A nanobody against an ImmA/IrrE family metallo-endopeptidase

How does a small protein hold on to a surface that mixes oily side chains, charged groups and exposed backbone? That is the problem at this site on an ImmA/IrrE family metallo-endopeptidase from Alphaproteobacteria. Burying a hydrophobic group pays, but burying a polar one costs unless it finds a partner to replace water. Our binder is a nanobody, and we mutate it in steps, comparing each variant with the current lead. Every structure and every change in binding here is computed by a model that judges predicted interfaces, and none is measured.

The target sequence: MLDTIPGRVRWDVAKAKADSLTCKFERPPIPVRAIAEGTGVDVVFADFGKHSNSVAGFCDFRGERLYVNRDDKPERQTFTIAHELGHWLLHKELFERSPDAYAVLPRHAVANNRSVLEKEANHFAAHLLVPSRLLRPVMRASTVSSLAEAFGVSYTMMSFRVANEER

The starting nanobody: DVQLVESGGGLVQPGGSLRLSCAASGDISSLILAGWYRQAPGKQRELVATIFSGGQRLYADSVKGRFTISRDNAKNTVYLQMNSLRPEDTAVYYCNAIRYGPGGLFIDYWGQGTLVTVSS

Here is the predicted structure of the unmutated complex.
């Protein structure tokens, strides 16, 4: 079904796509919902009821919607939008080749390939919400906590981004 | 696994009403949403209405105010009440559900469809 899933994580592709969406913004925070909707997908804050502790969100390619758990904290919702937008932009073509269901894959095969797709979506989200262009000029003069606040992301996300940029 | 069976389609005059039913069976406890799509001849399948496991409901703009989605948990059935029907509502209507499955996968289920024809 998804015989064209990448064999390895395409880090540069994910970053380049994120950068292309944020190049016109001069200051944080990045308006992730507006960006997402500008790409042709709707952002829906969904009531998952008894599943609210298990489901942060998902990308519905057929419905052209990103579902985001409406019970999550704003910073978590922001990350979920960016992460699911990553699936929409990077993985839509893969799922369009199987119009009946991207979720009908054999469990083992999907589990093996899901790590690659999830890592791409995570890398996209990290660079979308915290672009190198906006981070590099200020990261040496600021604490991780103050950067996280300015960019509207969690301390954990900002810690990761700062460490990644220092390499 | 999950099975979805639609019923309630038929021929109706403009301005009339129909109620579609979608009975779900199998491992239904993990369903996170259900809803209705429709496909008119020569067109792409389009989303009509969604009901989330928490009870929230959403509608396509073209049906807002005319269609109502609802759920009867005792019967594991989702309904689409269609009022003020128009010829452009003519389509095969498909029930859809999404399950949060093992390993964190989202699994998409479909019924076989029920035809609604709105014609004078």

Numbering runs sequentially along each chain, with no antibody scheme, and all mutations are in the nanobody. At the start, its CDR1 loop meets the target's His51 and Phe58, CDR2 lies along the target's Val44 to Phe48, and CDR3 covers the target's Ser54, Val55 and Phe58.

We begin with p.Leu58Asp/p.Ile98Tyr, and predicted affinity decreases sharply. In CDR2, Asp58 trades contact with the target's Val44 for a salt bridge to its Arg65, which loses its hydrogen bond from the nanobody's Thr50. In CDR3, Tyr98 stays against the target's Phe58 and adds a hydrogen bond to its Asp60. The new polar pairs apparently do not repay what is lost.

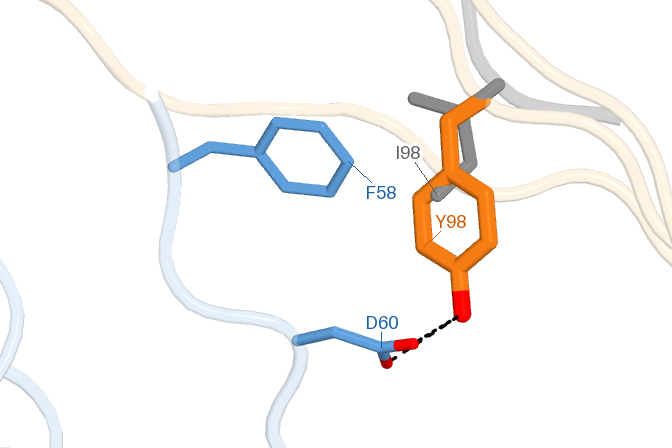
The p.Ile98Tyr mutation beside target Phe58 and Asp60, with the old side chain gray, the new one orange and target residues blue. Throughout, dashed lines are the polar contacts of just the one model drawn; the discussion ignores those that don't recur across predictions.

Next, p.Gly54Ile/p.Gly55Leu, in CDR2, ranks far lower. The backbone of Gly54 hydrogen-bonds to that of the target's Asp47, which Gly55 only grazes, and the variant cannot be placed reliably. Glycine allows backbone angles that branched residues resist, so the turn may be strained.

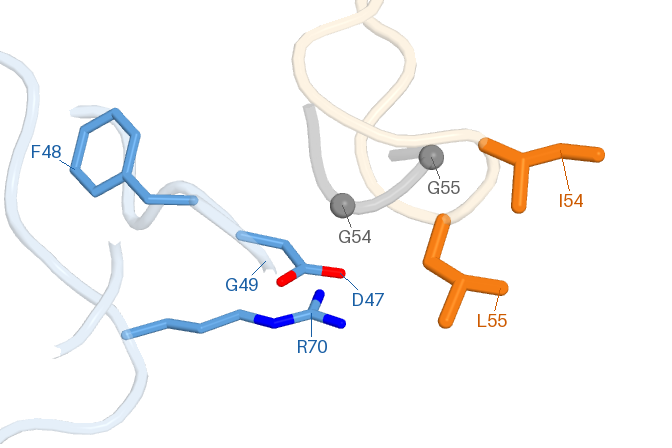
The p.Gly54Ile/p.Gly55Leu variant laid onto the earlier pose, near target Asp47, Phe48 and Gly49.

With p.Gly54Tyr/p.Leu105Tyr, predicted affinity again falls steeply, and the binding mode is uncertain. Leu105, in CDR3, has no stable contact to lose, so suspicion falls on Gly54, though the two are not separated.

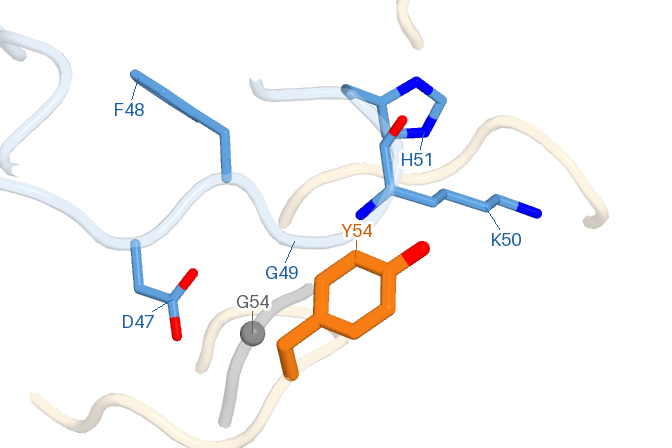
The p.Gly54Tyr mutation near target residues Asp47 to His51.

The step p.Phe52Gln/p.Leu58Val/p.Gly104Val/p.Asp108Ile ranks much lower, with no dependable structure. In the lead, CDR2's Phe52 rests against the target's Ala46 and Tyr67, and Leu58 against its Val44, while the two CDR3 positions contribute little contact. A polar amide and a shorter side chain plausibly leave that hydrophobic patch poorly covered.

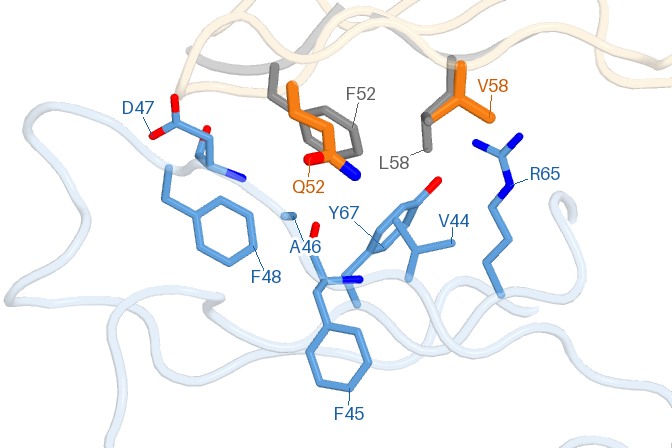
The p.Phe52Gln/p.Leu58Val mutations laid onto the earlier pose, near target Val44, Ala46, Arg65 and Tyr67.

For p.Leu33Glu/p.Ile98Tyr/p.Pro102Ile/p.Gly104Pro, the decrease in predicted affinity is large, and the model settles on no clear complex. CDR1's Leu33 lies against the target's Phe58 and Tyr67, where a carboxylate would probably be costly to bury. But Ile98 also touches that phenylalanine, and moving a proline could reshape CDR3.

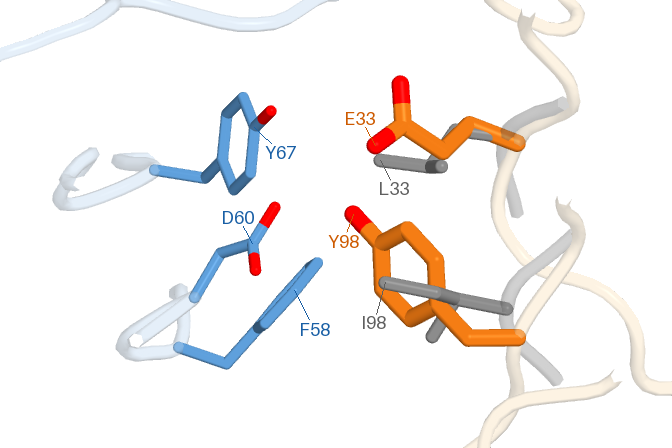
The p.Leu33Glu/p.Ile98Tyr mutations laid onto the earlier pose, with target Phe58, Asp60 and Tyr67.

Then p.Gly54Ser/p.Gly104Ala/p.Leu105Gly/p.Phe106Trp ranks far below the lead, again without a trustworthy fit. CDR3's Phe106 sits against the target's Val55 and Phe58, and tryptophan may be too large there. The loss of Gly54 is another possible cause.

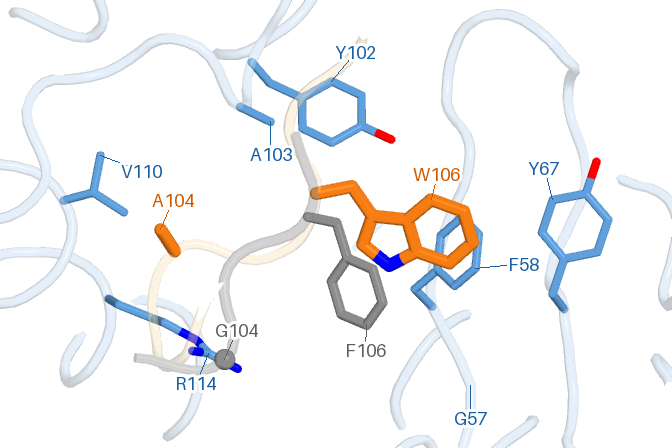
The p.Gly104Ala/p.Phe106Trp mutations laid onto the earlier pose, near target Gly57, Phe58 and Ala103.

With p.Ser29Asp/p.Asp108Ala, predicted affinity increases. In CDR1, Asp29 keeps the backbone hydrogen bonds to the target's Lys50 and His51, and its charge may suit the lysine, though no salt bridge appears. Ala108 removes an acid from the vicinity of the target's Asp100, and the nanobody's Leu105 now reaches the target's Arg107, His108 and Arg114. Either mutation could be responsible, and both go forward in the new lead.

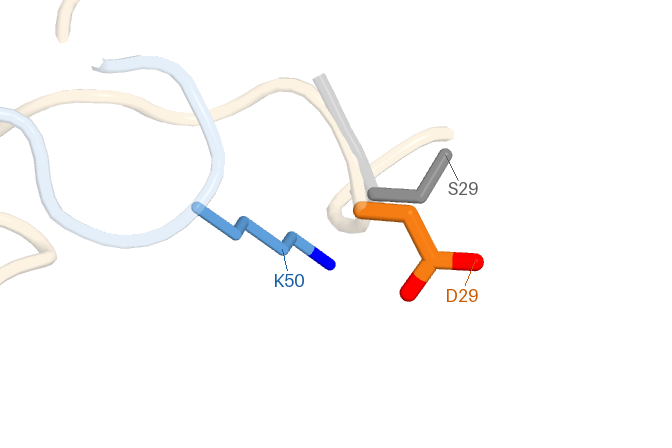
The p.Ser29Asp mutation beside target Lys50.

On that background, p.Ser53Trp/p.Gln56Met/p.Ile98Phe/p.Ala108Tyr ranks much lower. CDR2's Ser53 and Gln56 hydrogen-bond to the target backbone, at Phe48 and at Phe45 and Asp47 respectively. Trp53 merely brushes that stretch, and Met56 offers only nonpolar contact with the target's Ala46. Phe98 and Tyr108 reach the target's Asp60 and Arg62, but the nanobody's Tyr100 loses its bond to the target's Ser54. Added bulk seems a poor exchange for these bonds.

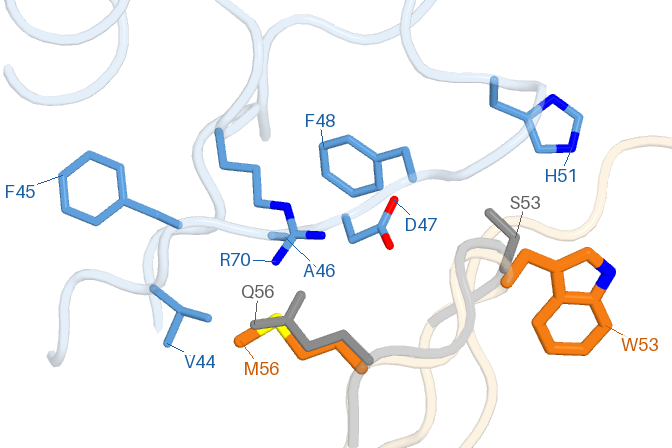
The p.Ser53Trp/p.Gln56Met mutations along target residues Val44 to Phe48.

Predicted affinity drops heavily with p.Ser30Thr/p.Thr50Val/p.Gly54Lys/p.Gly104Arg. Valine lacks the hydroxyl with which Thr50 bonds to the target's Arg65, while Thr30 stays peripheral. Lys54 retains a backbone bond to the target's Asp47, and Arg104 gains one to the backbone of its Ser54. However, the nanobody's Leu33, Ser53 and Gln56 each lose contact, suggesting a wider disturbance.

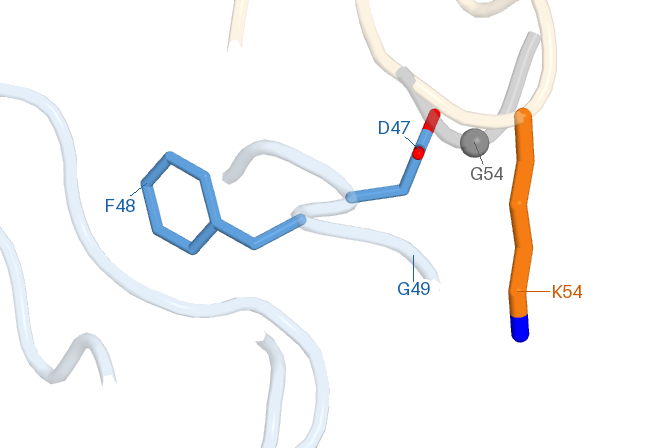
The p.Gly54Lys mutation beside target Asp47, Phe48 and Gly49.

The pair p.Ser30Lys/p.Phe52Gly ranks far lower and yields no reliable arrangement. Ser30 only skims the target's His51, so the likelier cause is stripping away the side chain that covers its Ala46 and Tyr67.

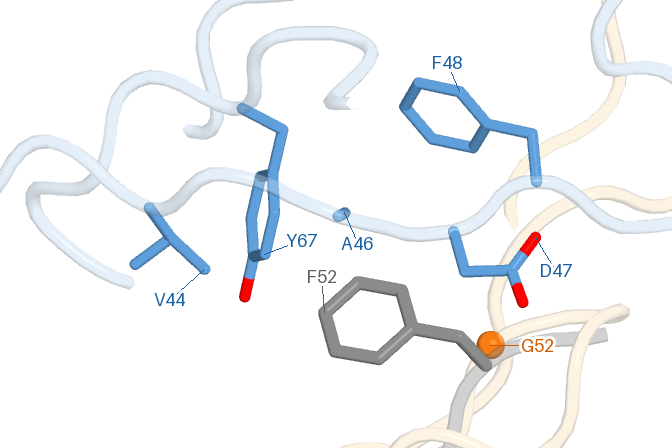
The p.Phe52Gly mutation near target Val44, Ala46 and Tyr67.

With p.Asp29Pro/p.Leu58Phe/p.Phe106Val/p.Ile107Tyr, we see a large decrease in predicted affinity. Proline has no backbone NH, and position 29 loses its bonds to the target's Lys50 and His51. Val106 still touches the target's Phe58 but gives up its Val55 and a backbone pairing with its Pro106, and Tyr107 leaves the target's His108. Phe58 of the nanobody shifts toward the target's Arg65, and the bond from Thr50 disappears. The damage is too widespread to assign.

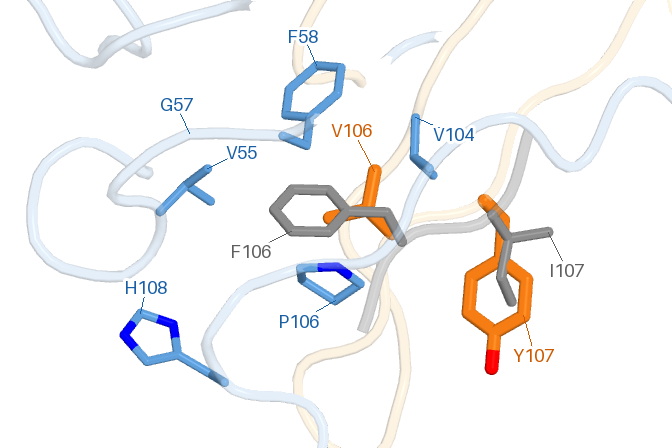
The p.Phe106Val/p.Ile107Tyr mutations near target Val55, Phe58, Pro106 and His108.

Now p.Ser53His/p.Gln56Phe, which ranks much lower, with its placement left in doubt. Both side chains that bond to the target backbone between Phe45 and Phe48 become rings. These may crowd the site, and phenylalanine cannot replace the hydrogen bonds of glutamine.

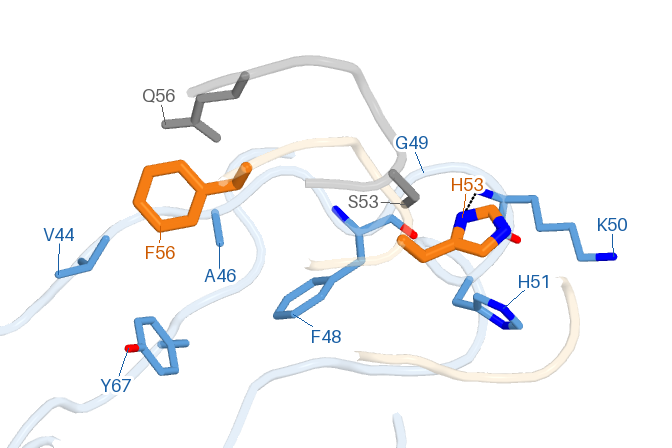
The p.Ser53His/p.Gln56Phe mutations near target Val44, Ala46 and Phe48.

For p.Leu58Phe/p.Ala108Pro, predicted affinity decreases greatly. The new ring touches the target's Val44 and Arg65, yet the nanobody's Thr50 again loses its bond to that arginine, perhaps through crowding. Pro108 makes little contact, though it could constrain CDR3.

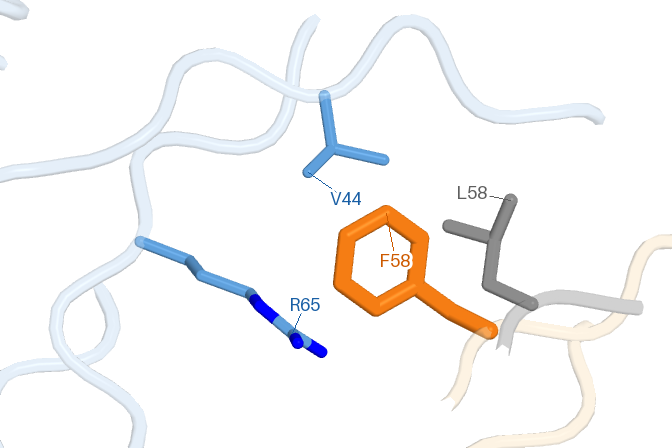
The p.Leu58Phe mutation with target Val44 and Arg65.

The CDR1 pair p.Leu31Ile/p.Ile32Val ranks higher and becomes the current lead. Ile31 makes a backbone hydrogen bond to the target's His51, which Leu31 only brushes in the preceding lead, and the smaller Val32 keeps contact with the target's Phe48, His51 and Phe58. The nanobody's Phe52 also reaches the target's Val44, although CDR3 loses its backbone pairing with the target's Pro106. CDR1 may simply seat better.

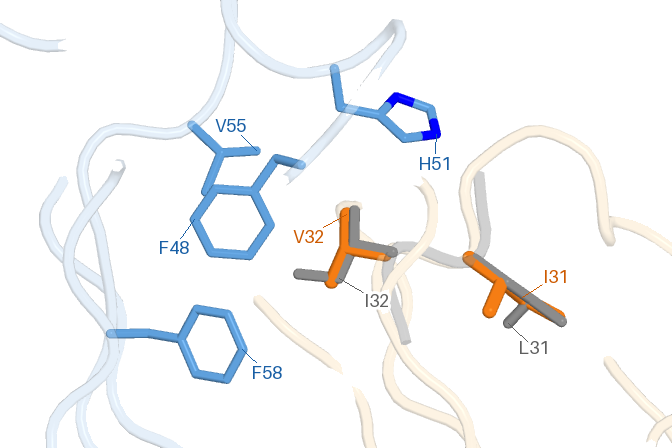
The p.Leu31Ile/p.Ile32Val mutations near target Phe48, His51, Val55 and Phe58.

With p.Gly54Phe/p.Gly104Asn, predicted affinity falls a long way, and no convincing complex emerges. Gly104 is only loosely in touch with the target, whereas Gly54 pairs with the backbone of its Asp47. Every replacement of Gly54 has fared badly, though always alongside other mutations.

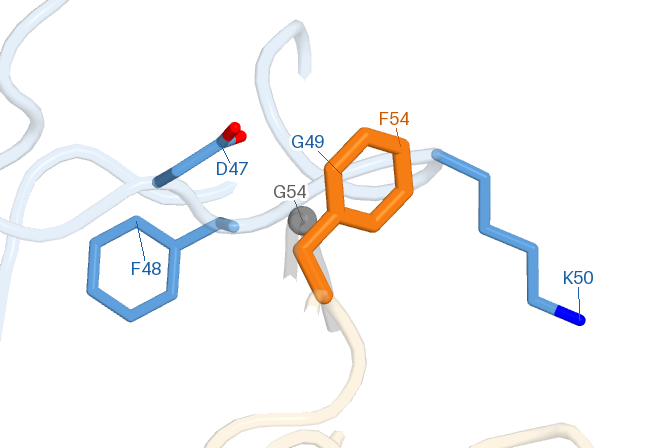
The p.Gly54Phe mutation near target residues Asp47 to Lys50.

The step p.Leu58His/p.Tyr100His ranks lower. His58 makes only glancing contact with the target's Val44. His100 still lies against the target's Ser54 and Val55 but loses the hydrogen bond to the serine's backbone, probably because it lacks the reach of tyrosine.

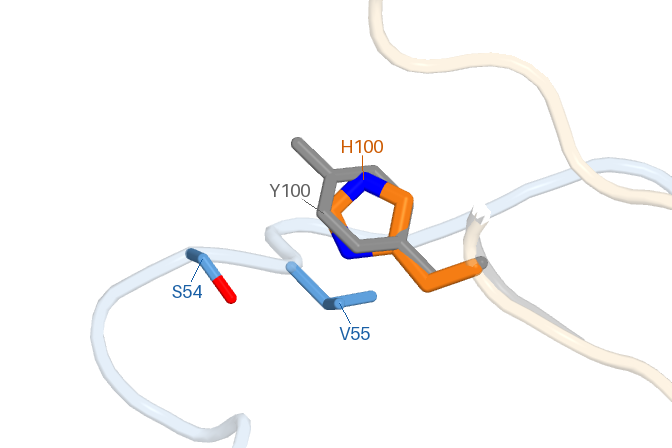
The p.Tyr100His mutation beside target Ser54 and Val55.

With p.Phe52Leu/p.Ser53Ala/p.Gly55Leu/p.Leu105Gly, predicted affinity increases, and we carry all four forward. Leu52 still covers the target's Ala46 and Tyr67, Ala53 exchanges a hydrogen bond for nonpolar contact with its Phe48, and Leu55 makes no lasting contact. In CDR3, the backbone of Pro102 now bonds to the target's His108, and that of Phe106 to the target's Pro106 and His108. Gly105 may give the loop freedom to settle there, but no mutation is tested alone.

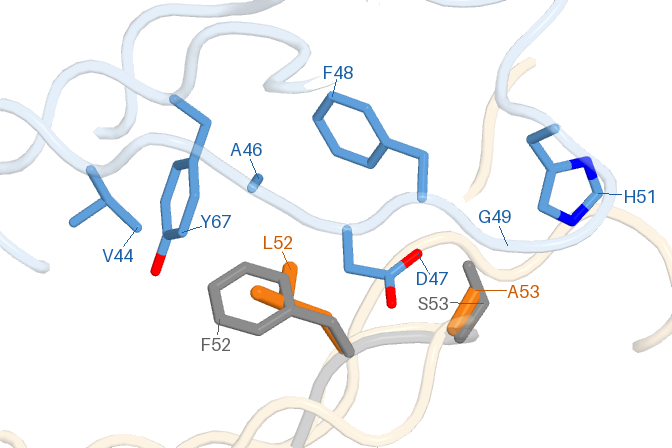
The p.Phe52Leu/p.Ser53Ala mutations near target Ala46, Phe48 and Tyr67.

This is the best design overall. It ranks far higher than the start, has a confidently predicted interface, and carries p.Ser29Asp/p.Leu31Ile/p.Ile32Val/p.Phe52Leu/p.Ser53Ala/p.Gly55Leu/p.Leu105Gly/p.Asp108Ala.

The final nanobody: DVQLVESGGGLVQPGGSLRLSCAASGDIDSIVLAGWYRQAPGKQRELVATILAGLQRLYADSVKGRFTISRDNAKNTVYLQMNSLRPEDTAVYYCNAIRYGPGGGFIAYWGQGTLVTVSS

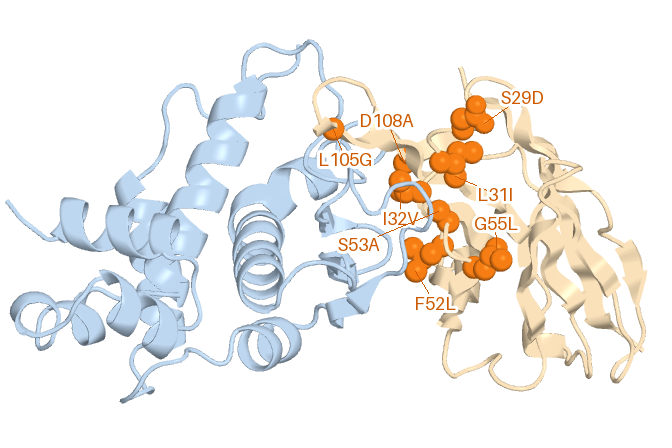
The final complex, with the target pale blue, the nanobody pale orange and side chains that differ from the start as orange spheres.

So what does this target want? The predictions favor hydrophobic side chains of moderate size around its Phe58 and Tyr67, supplied by the nanobody's Val32, Leu33, Ile98 and Phe106, with leucine or phenylalanine at position 52 and leucine at 58. Around that core they favor hydrogen bonds, largely to the target's backbone. Nanobody positions 29 and 31 hold its His51, Gly54 and Gln56 hold its Phe45 and Asp47, Tyr100 reaches its Ser54, and the CDR3 backbone pairs with its Pro106 and His108. The nanobody's Thr50 supplies a hydroxyl for the target's Arg65.

The predictions also favor small residues at nanobody positions 53, 105 and 108. They argue against replacing Gly54, putting charge at 33, making 52 polar or tiny, placing rings at 53 or 56, and changing 58 in ways that cost Thr50 its bond. Since mutations always come in groups here, each of these preferences remains an inference.